# An antibody Fv against Cas2

The target was the CRISPR-associated endoribonuclease Cas2 from Negativicutes.

Target sequence: MRLILMFDLPTNTSTDKKNYNTFKKHIVNLGFCMLQYSIYTRIVKNNDDADKYIHRLKYNIPPKGSIRLLKITEKQYSNMLILQGNITYSEQLLENINQIIDL

Starting Fv, each chain numbered sequentially: VH: DVKLQESGGGSVKLGGSLKLSCVVSGFTIEDYAISWVRQTPEKRLELVAVINIFPGSTYYPDNVKGRFTISRDNAENTLYLQMSSLKSEDTALYYCARGAEDDVAYAYWGQGTSVTVSS VL: DIQLTQSPASLAVSLGQRATISCRASQSFSESSSRWLHWYQHKPGQPPKLLIKYVDELASGVPARFSGSGSGTDFTLNIHPVEEEDTATYYCQHTDGQESTFGGGTKLEIK

Modelled complex:
Amino acid sequence: MRLILMFDLPTNTSTDKKNYNTFKKHIVNLGFCMLQYSIYTRIVKNNDDADKYIHRLKYNIPPKGSIRLLKITEKQYSNMLILQGNITYSEQLLENINQIIDL
Amino acid sequence: DVKLQESGGGSVKLGGSLKLSCVVSGFTIEDYAISWVRQTPEKRLELVAVINIFPGSTYYPDNVKGRFTISRDNAENTLYLQMSSLKSEDTALYYCARGAEDDVAYAYWGQGTSVTVSS
Amino acid sequence: DIQLTQSPASLAVSLGQRATISCRASQSFSESSSRWLHWYQHKPGQPPKLLIKYVDELASGVPARFSGSGSGTDFTLNIHPVEEEDTATYYCQHTDGQESTFGGGTKLEIK
């Protein structure tokens, strides 16, 4: 199972910029990796594990902006179409681990 | 080691004000959400206030909203609870508490500071 | 608002036996928050101590004789075997990141 975290946070004021950087640091500390700008992912074991990370995120929500979280299966993630560009370094490492497990 | 130490408790009259402090060590206060939790004379535990890692982001339950203010001084590693318009139901032992590893379950607690509101 | 009702309010258990403490929610939590229930031990003269996170996950340094279970609106803390040092009041807590509710507490005494 994989969490997809998507956000749009304001950066107009010095406080907004500080909150933006604090939120990025926070989600990286929770083990999220950047897929694209403002889109982060994390592998979780199951729905119960996903709910622990949702809880940790809700504890520290910035006061402004939009933050969305989607829970998907690993099959749904692996079926993602890359219409332009390549997989990220983080995706490449996780793909190698999944190939080992499937052996 | 993570440590939290409350102070500033005491006796105060109805409608009075009091400021509690929580000095922390072993972590940077601005990197964690920190809460005030109180134990009433009836031995009930109640959340009083939360300040999270974002500047100005606070939460208060309805029974204290507008009367209590949580704040922090990052330079002094100190959390504050400014209490005003105190009521008899605010009589309690006040703790500051923090989660472990950005966890929301309170793994670290202070020893508490006692507040008594009398008529 | 969701209330947490603990039962019994107090119990006395013989050394080495099983203590069972119940925590019931007045209504169902949301699907994503249904496991955001934690257990604390509070001994006189000490701060509360975290025992169980997320219904059934032992906190660091907590002995395996403590266990948690439950789902929906009904949650349980078990202590087996009960030891003399377990004399305390036990609280359940649910939080959704902003709101937090504690149970009324269950006082455990060792006979």

All structures and binding effects described here were computed, not measured.

## Light CDR3 and the target helix

The first candidate changed light Thr95 to Asn and light Gln98 to Met, and predicted binding was improved. Asn95, like the threonine, only grazed target His55, whereas Met98 packed against target Tyr59, where glutamine had made no lasting contact. Heavy Ser35 and Asn52 also gained hydrogen bonds to Tyr59, while Asn52 lost one to the target Ile61 backbone. Methionine plausibly suited the aromatic ring, although neither edit was tested alone. This candidate became the parent.

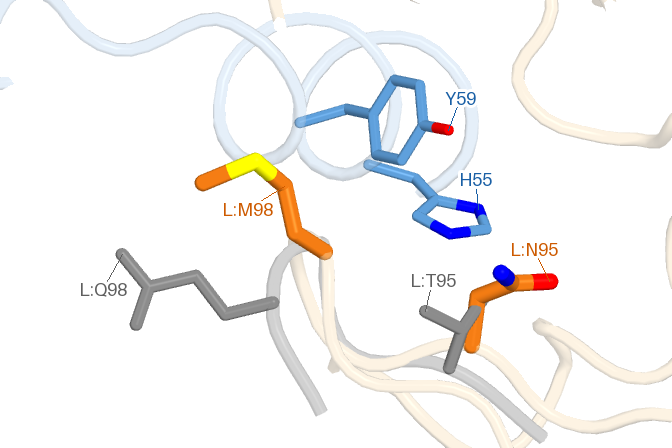
Light Thr95 to Asn and Gln98 to Met near target His55 and Tyr59, with old side chains gray, new ones orange and target residues blue. Only one of the repeated predictions is pictured each time, with dashes for its possible hydrogen bonds; the text follows the consensus of the predictions, so the two can differ.

## Heavy CDR2 and the surrounding loops

Changing heavy Phe54 to Val greatly reduced predicted binding. The phenylalanine had lain between target helix residues Asn19, Thr22 and Phe23 and the loop from Asn60 to Pro63. With valine, the complex could not be modelled reliably, probably because so short a side chain could not span that surface.

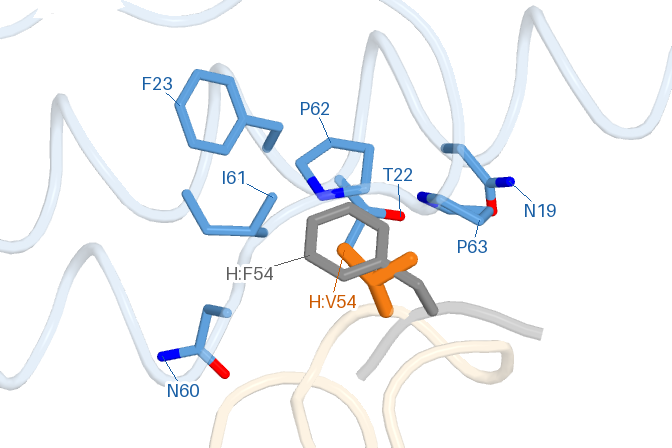
Heavy Phe54 to Val beside target Asn19, Thr22, Phe23 and the Asn60 to Pro63 loop.

A candidate combining heavy Glu30 to Arg with heavy Ile53 to Thr came out far behind in the prediction. Glu30, in CDR1, had only brushed target Lys18, but Ile53 had packed against target Thr22, His26 and Asn60, with a backbone hydrogen bond to Asn60. No dependable pose emerged. Either the smaller, polar threonine or a positive charge near Lys18 could have been responsible.

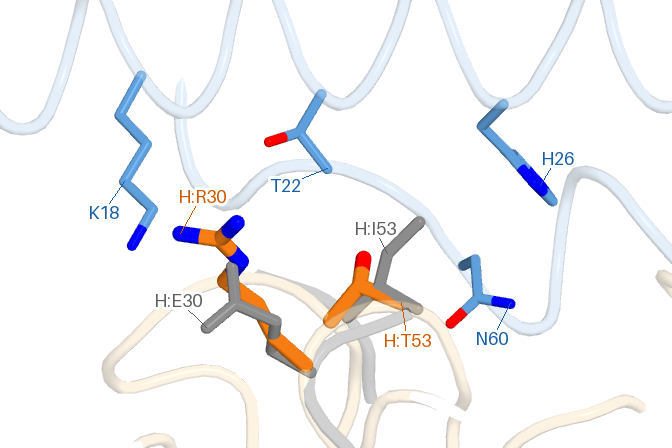
Heavy Ile53 to Thr and Glu30 to Arg, overlaid on the parent's pose, with target Lys18, Thr22, His26 and Asn60.

With heavy Phe54 changed to Tyr, predicted binding was essentially unchanged. Tyrosine kept the phenylalanine's packing and added a hydrogen bond to the target Asn60 backbone, while heavy Asp102 came to rest against target Arg56. The ring appeared to matter more than the added hydroxyl, and the parent was retained.

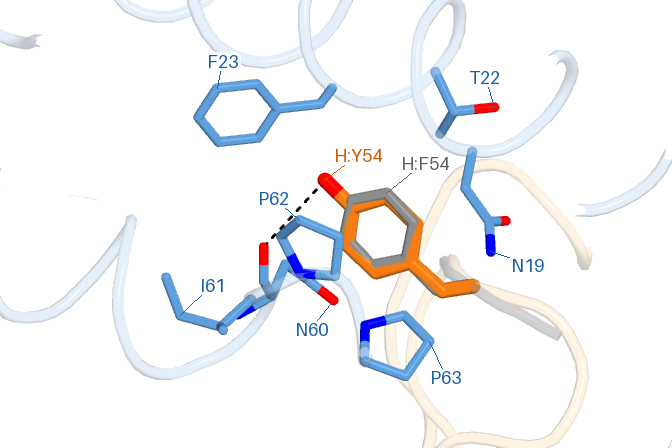
Heavy Phe54 to Tyr among target Asn19, Thr22, Phe23 and Asn60 to Pro63.

When heavy Phe54 to Gln was paired with light Asp96 to Trp, the modelled interaction got much weaker. The edits removed both the aromatic ring and a salt bridge from light CDR3 to target Lys58. The resulting pose was uncertain, and the two losses could not be separated.

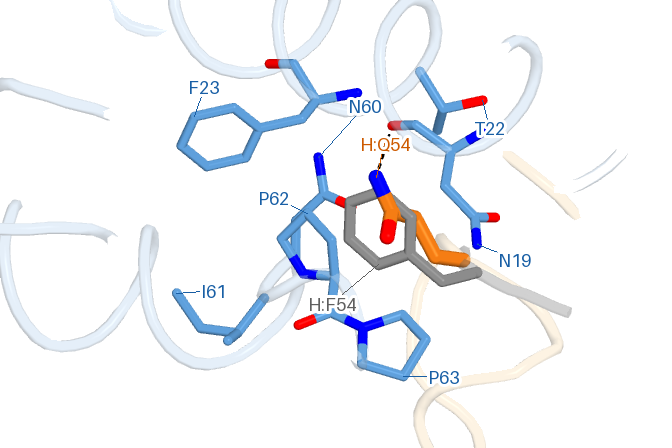
Heavy Phe54 to Gln with target Asn19, Thr22, Phe23 and Asn60 to Pro63.

Heavy Asp31 to Glu, together with light Met98 to Phe, reduced predicted binding. Position 31 lost its marginal contact with target Lys25. Phe98 packed against target Lys58 instead of Tyr59, and the light Asn95 backbone gained a hydrogen bond to target His55. The rigid ring may have fitted beside Tyr59 less well than flexible methionine, though its effect was not isolated.

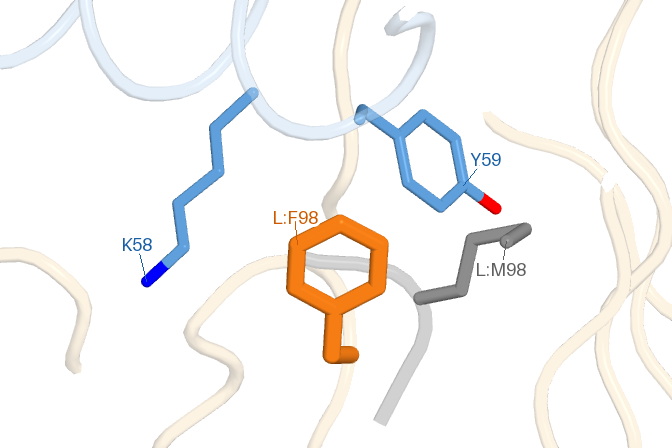
Light Met98 to Phe near target Lys58 and Tyr59.

The next candidate changed heavy Ile53 to Lys and heavy Phe54 to Ile, and fell far behind in the prediction. No binding mode could be assigned with confidence. A charge at one packing position and a missing ring at the other may both have disrupted the fit around target Thr22 and Asn60.

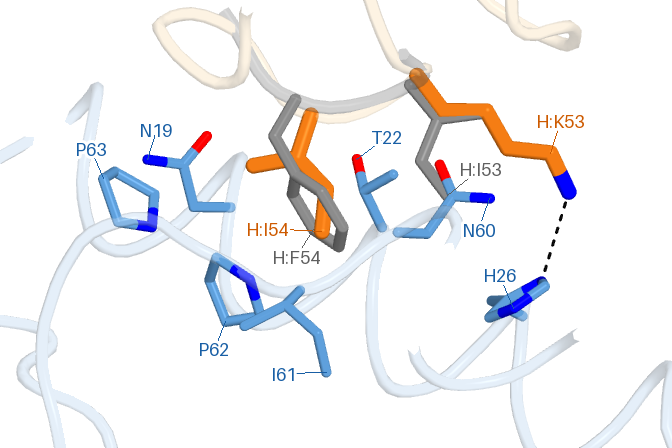
Heavy Phe54 to Ile and Ile53 to Lys with target Asn19, Thr22, His26 and Asn60 to Pro63.

For heavy Ile53 to Pro with heavy Asp103 to Glu, predicted binding was sharply reduced. Asp103, in CDR3, had only skimmed target Arg56 in this parent, and glutamate preserved its charge. Proline was the likelier cause of the unresolved pose, since it restricts the backbone and lacks the amide hydrogen that may have bonded to target Asn60.

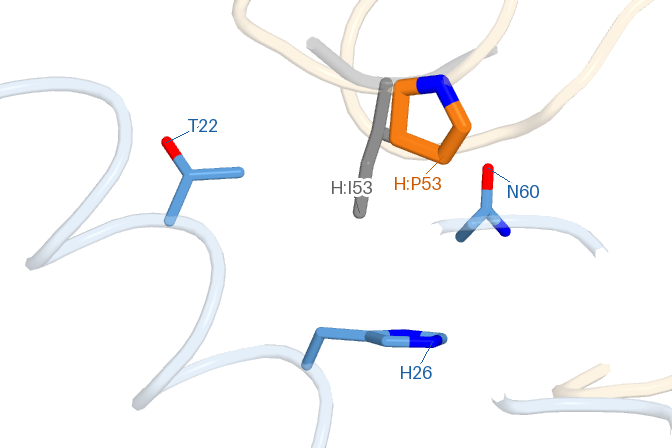
Heavy Ile53 to Pro, overlaid on the parent's pose, with target Thr22, His26 and Asn60.

Combining heavy Ile53 to Val with heavy Phe54 to Tyr made the modelled interaction much weaker. The complex had no reliable pose. Because Tyr54 alone had been tolerated in the same parent, the loss pointed to Val53: at least beside tyrosine, removing a single carbon seemed enough to spoil the packing on target Thr22, His26 and Asn60.

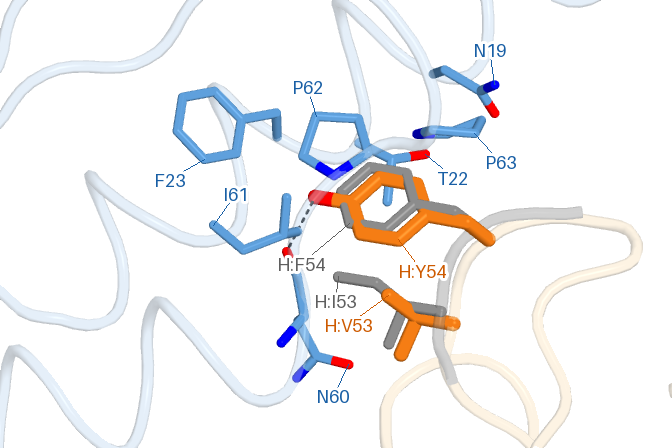
Heavy Phe54 to Tyr and Ile53 to Val with target Asn19, Thr22, Phe23 and Asn60 to Pro63.

## Light CDR1 and CDR3

Light Ser32 to Val, with light Asn95 returned to Thr, greatly improved predicted binding. Serine had scarcely reached target Asp51, whereas valine packed against both Asp51 and Ile54, plausibly covering a nonpolar patch on the helix. Thr95 formed a hydrogen bond to target His55, which Asn95 had only grazed. Either edit could have contributed, and both were carried into the new parent.

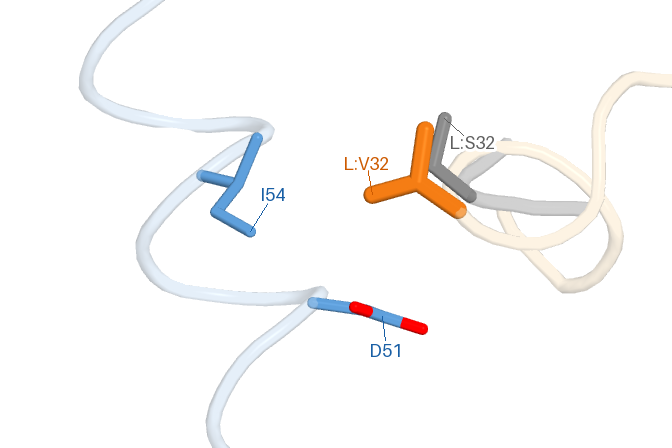
Light Ser32 to Val against target Asp51 and Ile54.

## Heavy CDR2 and CDR3

A candidate changing heavy Pro55 to Ile came out ahead in the prediction. Proline had made little contact with target Asn19; isoleucine packed against target Thr15 and Lys18 and formed a backbone hydrogen bond to Asn19. Heavy Asn52 and Ser57 gained hydrogen bonds to the target Ile61 backbone, although heavy Phe54 lost contact with target Pro63. A longer nonpolar side chain and a freed backbone amide probably both helped. This became the parent.

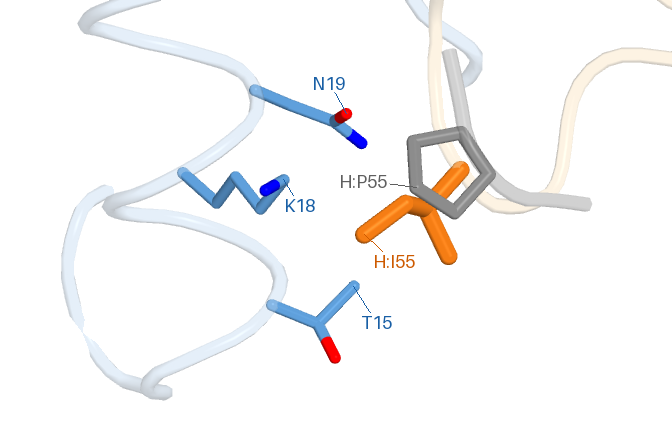
Heavy Pro55 to Ile beside target Thr15, Lys18 and Asn19.

After heavy Ile53 was changed to Ser, the modelled interaction got far weaker. No trustworthy pose remained. Serine could in principle still make the backbone hydrogen bond to target Asn60, so this single edit suggested that isoleucine's nonpolar bulk was needed.

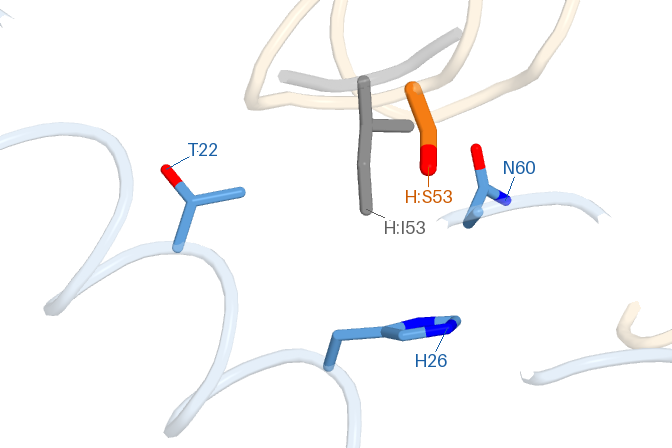
Heavy Ile53 to Ser, overlaid on the parent's pose, with target Thr22, His26 and Asn60.

Predicted binding was reduced by heavy Val104 to Leu with light Val32 to Arg. Leu104 kept valine's contact with target Tyr59 but lost His55. Arg32 lost target Ile54 and packed against Asp51 without forming a salt bridge. Both larger side chains thus seemed to fit the helix less closely.

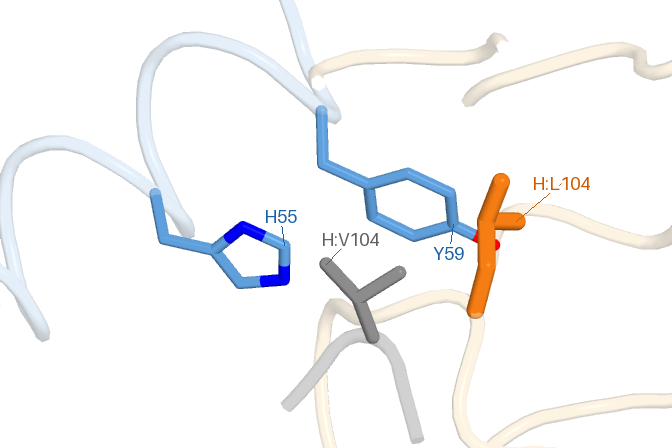
Heavy Val104 to Leu near target His55 and Tyr59.

Heavy Phe54 to Ile and heavy Val104 to Ile together came out far behind in the prediction. The pose was too uncertain to show whether Ile104 still reached target His55 and Tyr59. The result resembled that of every other candidate without a ring at heavy position 54, though Ile104 may have contributed.

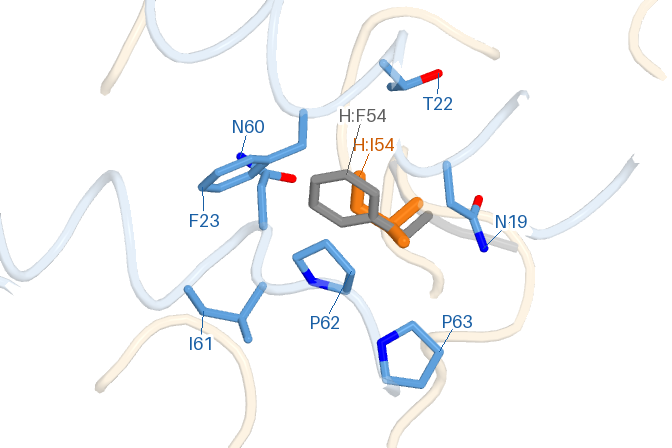
Heavy Phe54 to Ile with target Asn19, Thr22, Phe23 and Asn60 to Pro63.

Pairing heavy Ile55 to Arg with heavy Val104 to Leu strongly reduced predicted binding. Arg55 kept the isoleucine's contacts but placed a positive charge near target Lys18, and Leu104 again lost target His55. The salt bridge to target Arg56 passed from heavy Asp103 to Glu101, and heavy Asp102 left target Leu30. Charge repulsion probably compounded a poorer CDR3 fit.

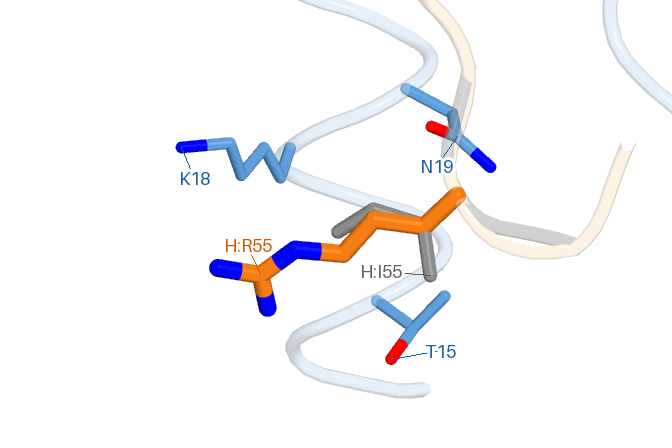
Heavy Ile55 to Arg beside target Thr15, Lys18 and Asn19.

Heavy Asp102 to His with heavy Tyr106 to Gln left predicted binding about the same. His102 kept target Leu30 but lost Arg56, while Gln106 formed a hydrogen bond to target Tyr59, which the tyrosine had hardly contacted. Light Thr95 now bonded to target His55 through its backbone, and light Trp36 lost packing on target Asp51. Gains and losses may have cancelled, and the parent was kept.

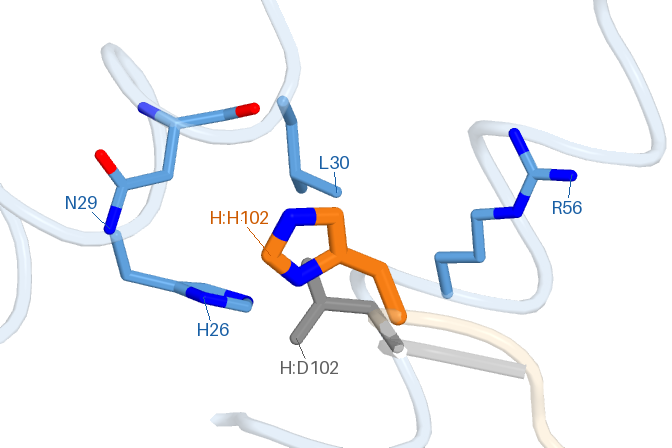
Heavy Asp102 to His with target His26, Asn29, Leu30 and Arg56.

## The complete interface

The best design carried heavy Pro55 to Ile, light Ser32 to Val and light Gln98 to Met. Its interface was modelled with confidence, and its predicted binding was greatly improved over the start.

Final Fv: VH: DVKLQESGGGSVKLGGSLKLSCVVSGFTIEDYAISWVRQTPEKRLELVAVINIFIGSTYYPDNVKGRFTISRDNAENTLYLQMSSLKSEDTALYYCARGAEDDVAYAYWGQGTSVTVSS VL: DIQLTQSPASLAVSLGQRATISCRASQSFSEVSSRWLHWYQHKPGQPPKLLIKYVDELASGVPARFSGSGSGTDFTLNIHPVEEEDTATYYCQHTDGMESTFGGGTKLEIK

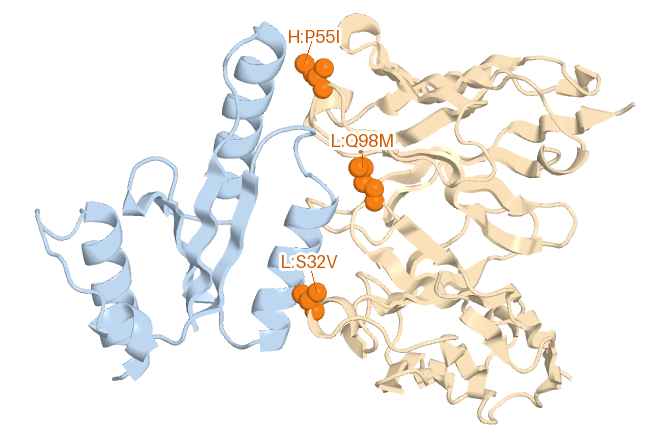
The final complex, with the target pale blue, the binder pale orange and side chains differing from the start as orange spheres.

The predictions favored an interface anchored by heavy CDR2: isoleucine at 53 against target Thr22, His26 and Asn60, an aromatic ring at 54 between the helix and the Asn60 loop, and isoleucine at 55 against Thr15 and Lys18. Along the target helix from Asp48 to Tyr59, they favored modest nonpolar side chains, namely light Val32, light Met98 and heavy Val104, with light Thr95 bonding to His55, although these were only varied in paired edits. The best model also retained packing by light Trp36 and Tyr54, and salt bridges from light Arg35, Glu57 and Asp96 and heavy Asp103 to target Asp48, Lys52, Lys58 and Arg56, respectively.

Above all, the predictions argued against replacing heavy Ile53 or losing the ring at heavy 54. With less certainty, they disfavored positive charge near target Lys18 and bulkier side chains at light 32, light 98 and heavy 104.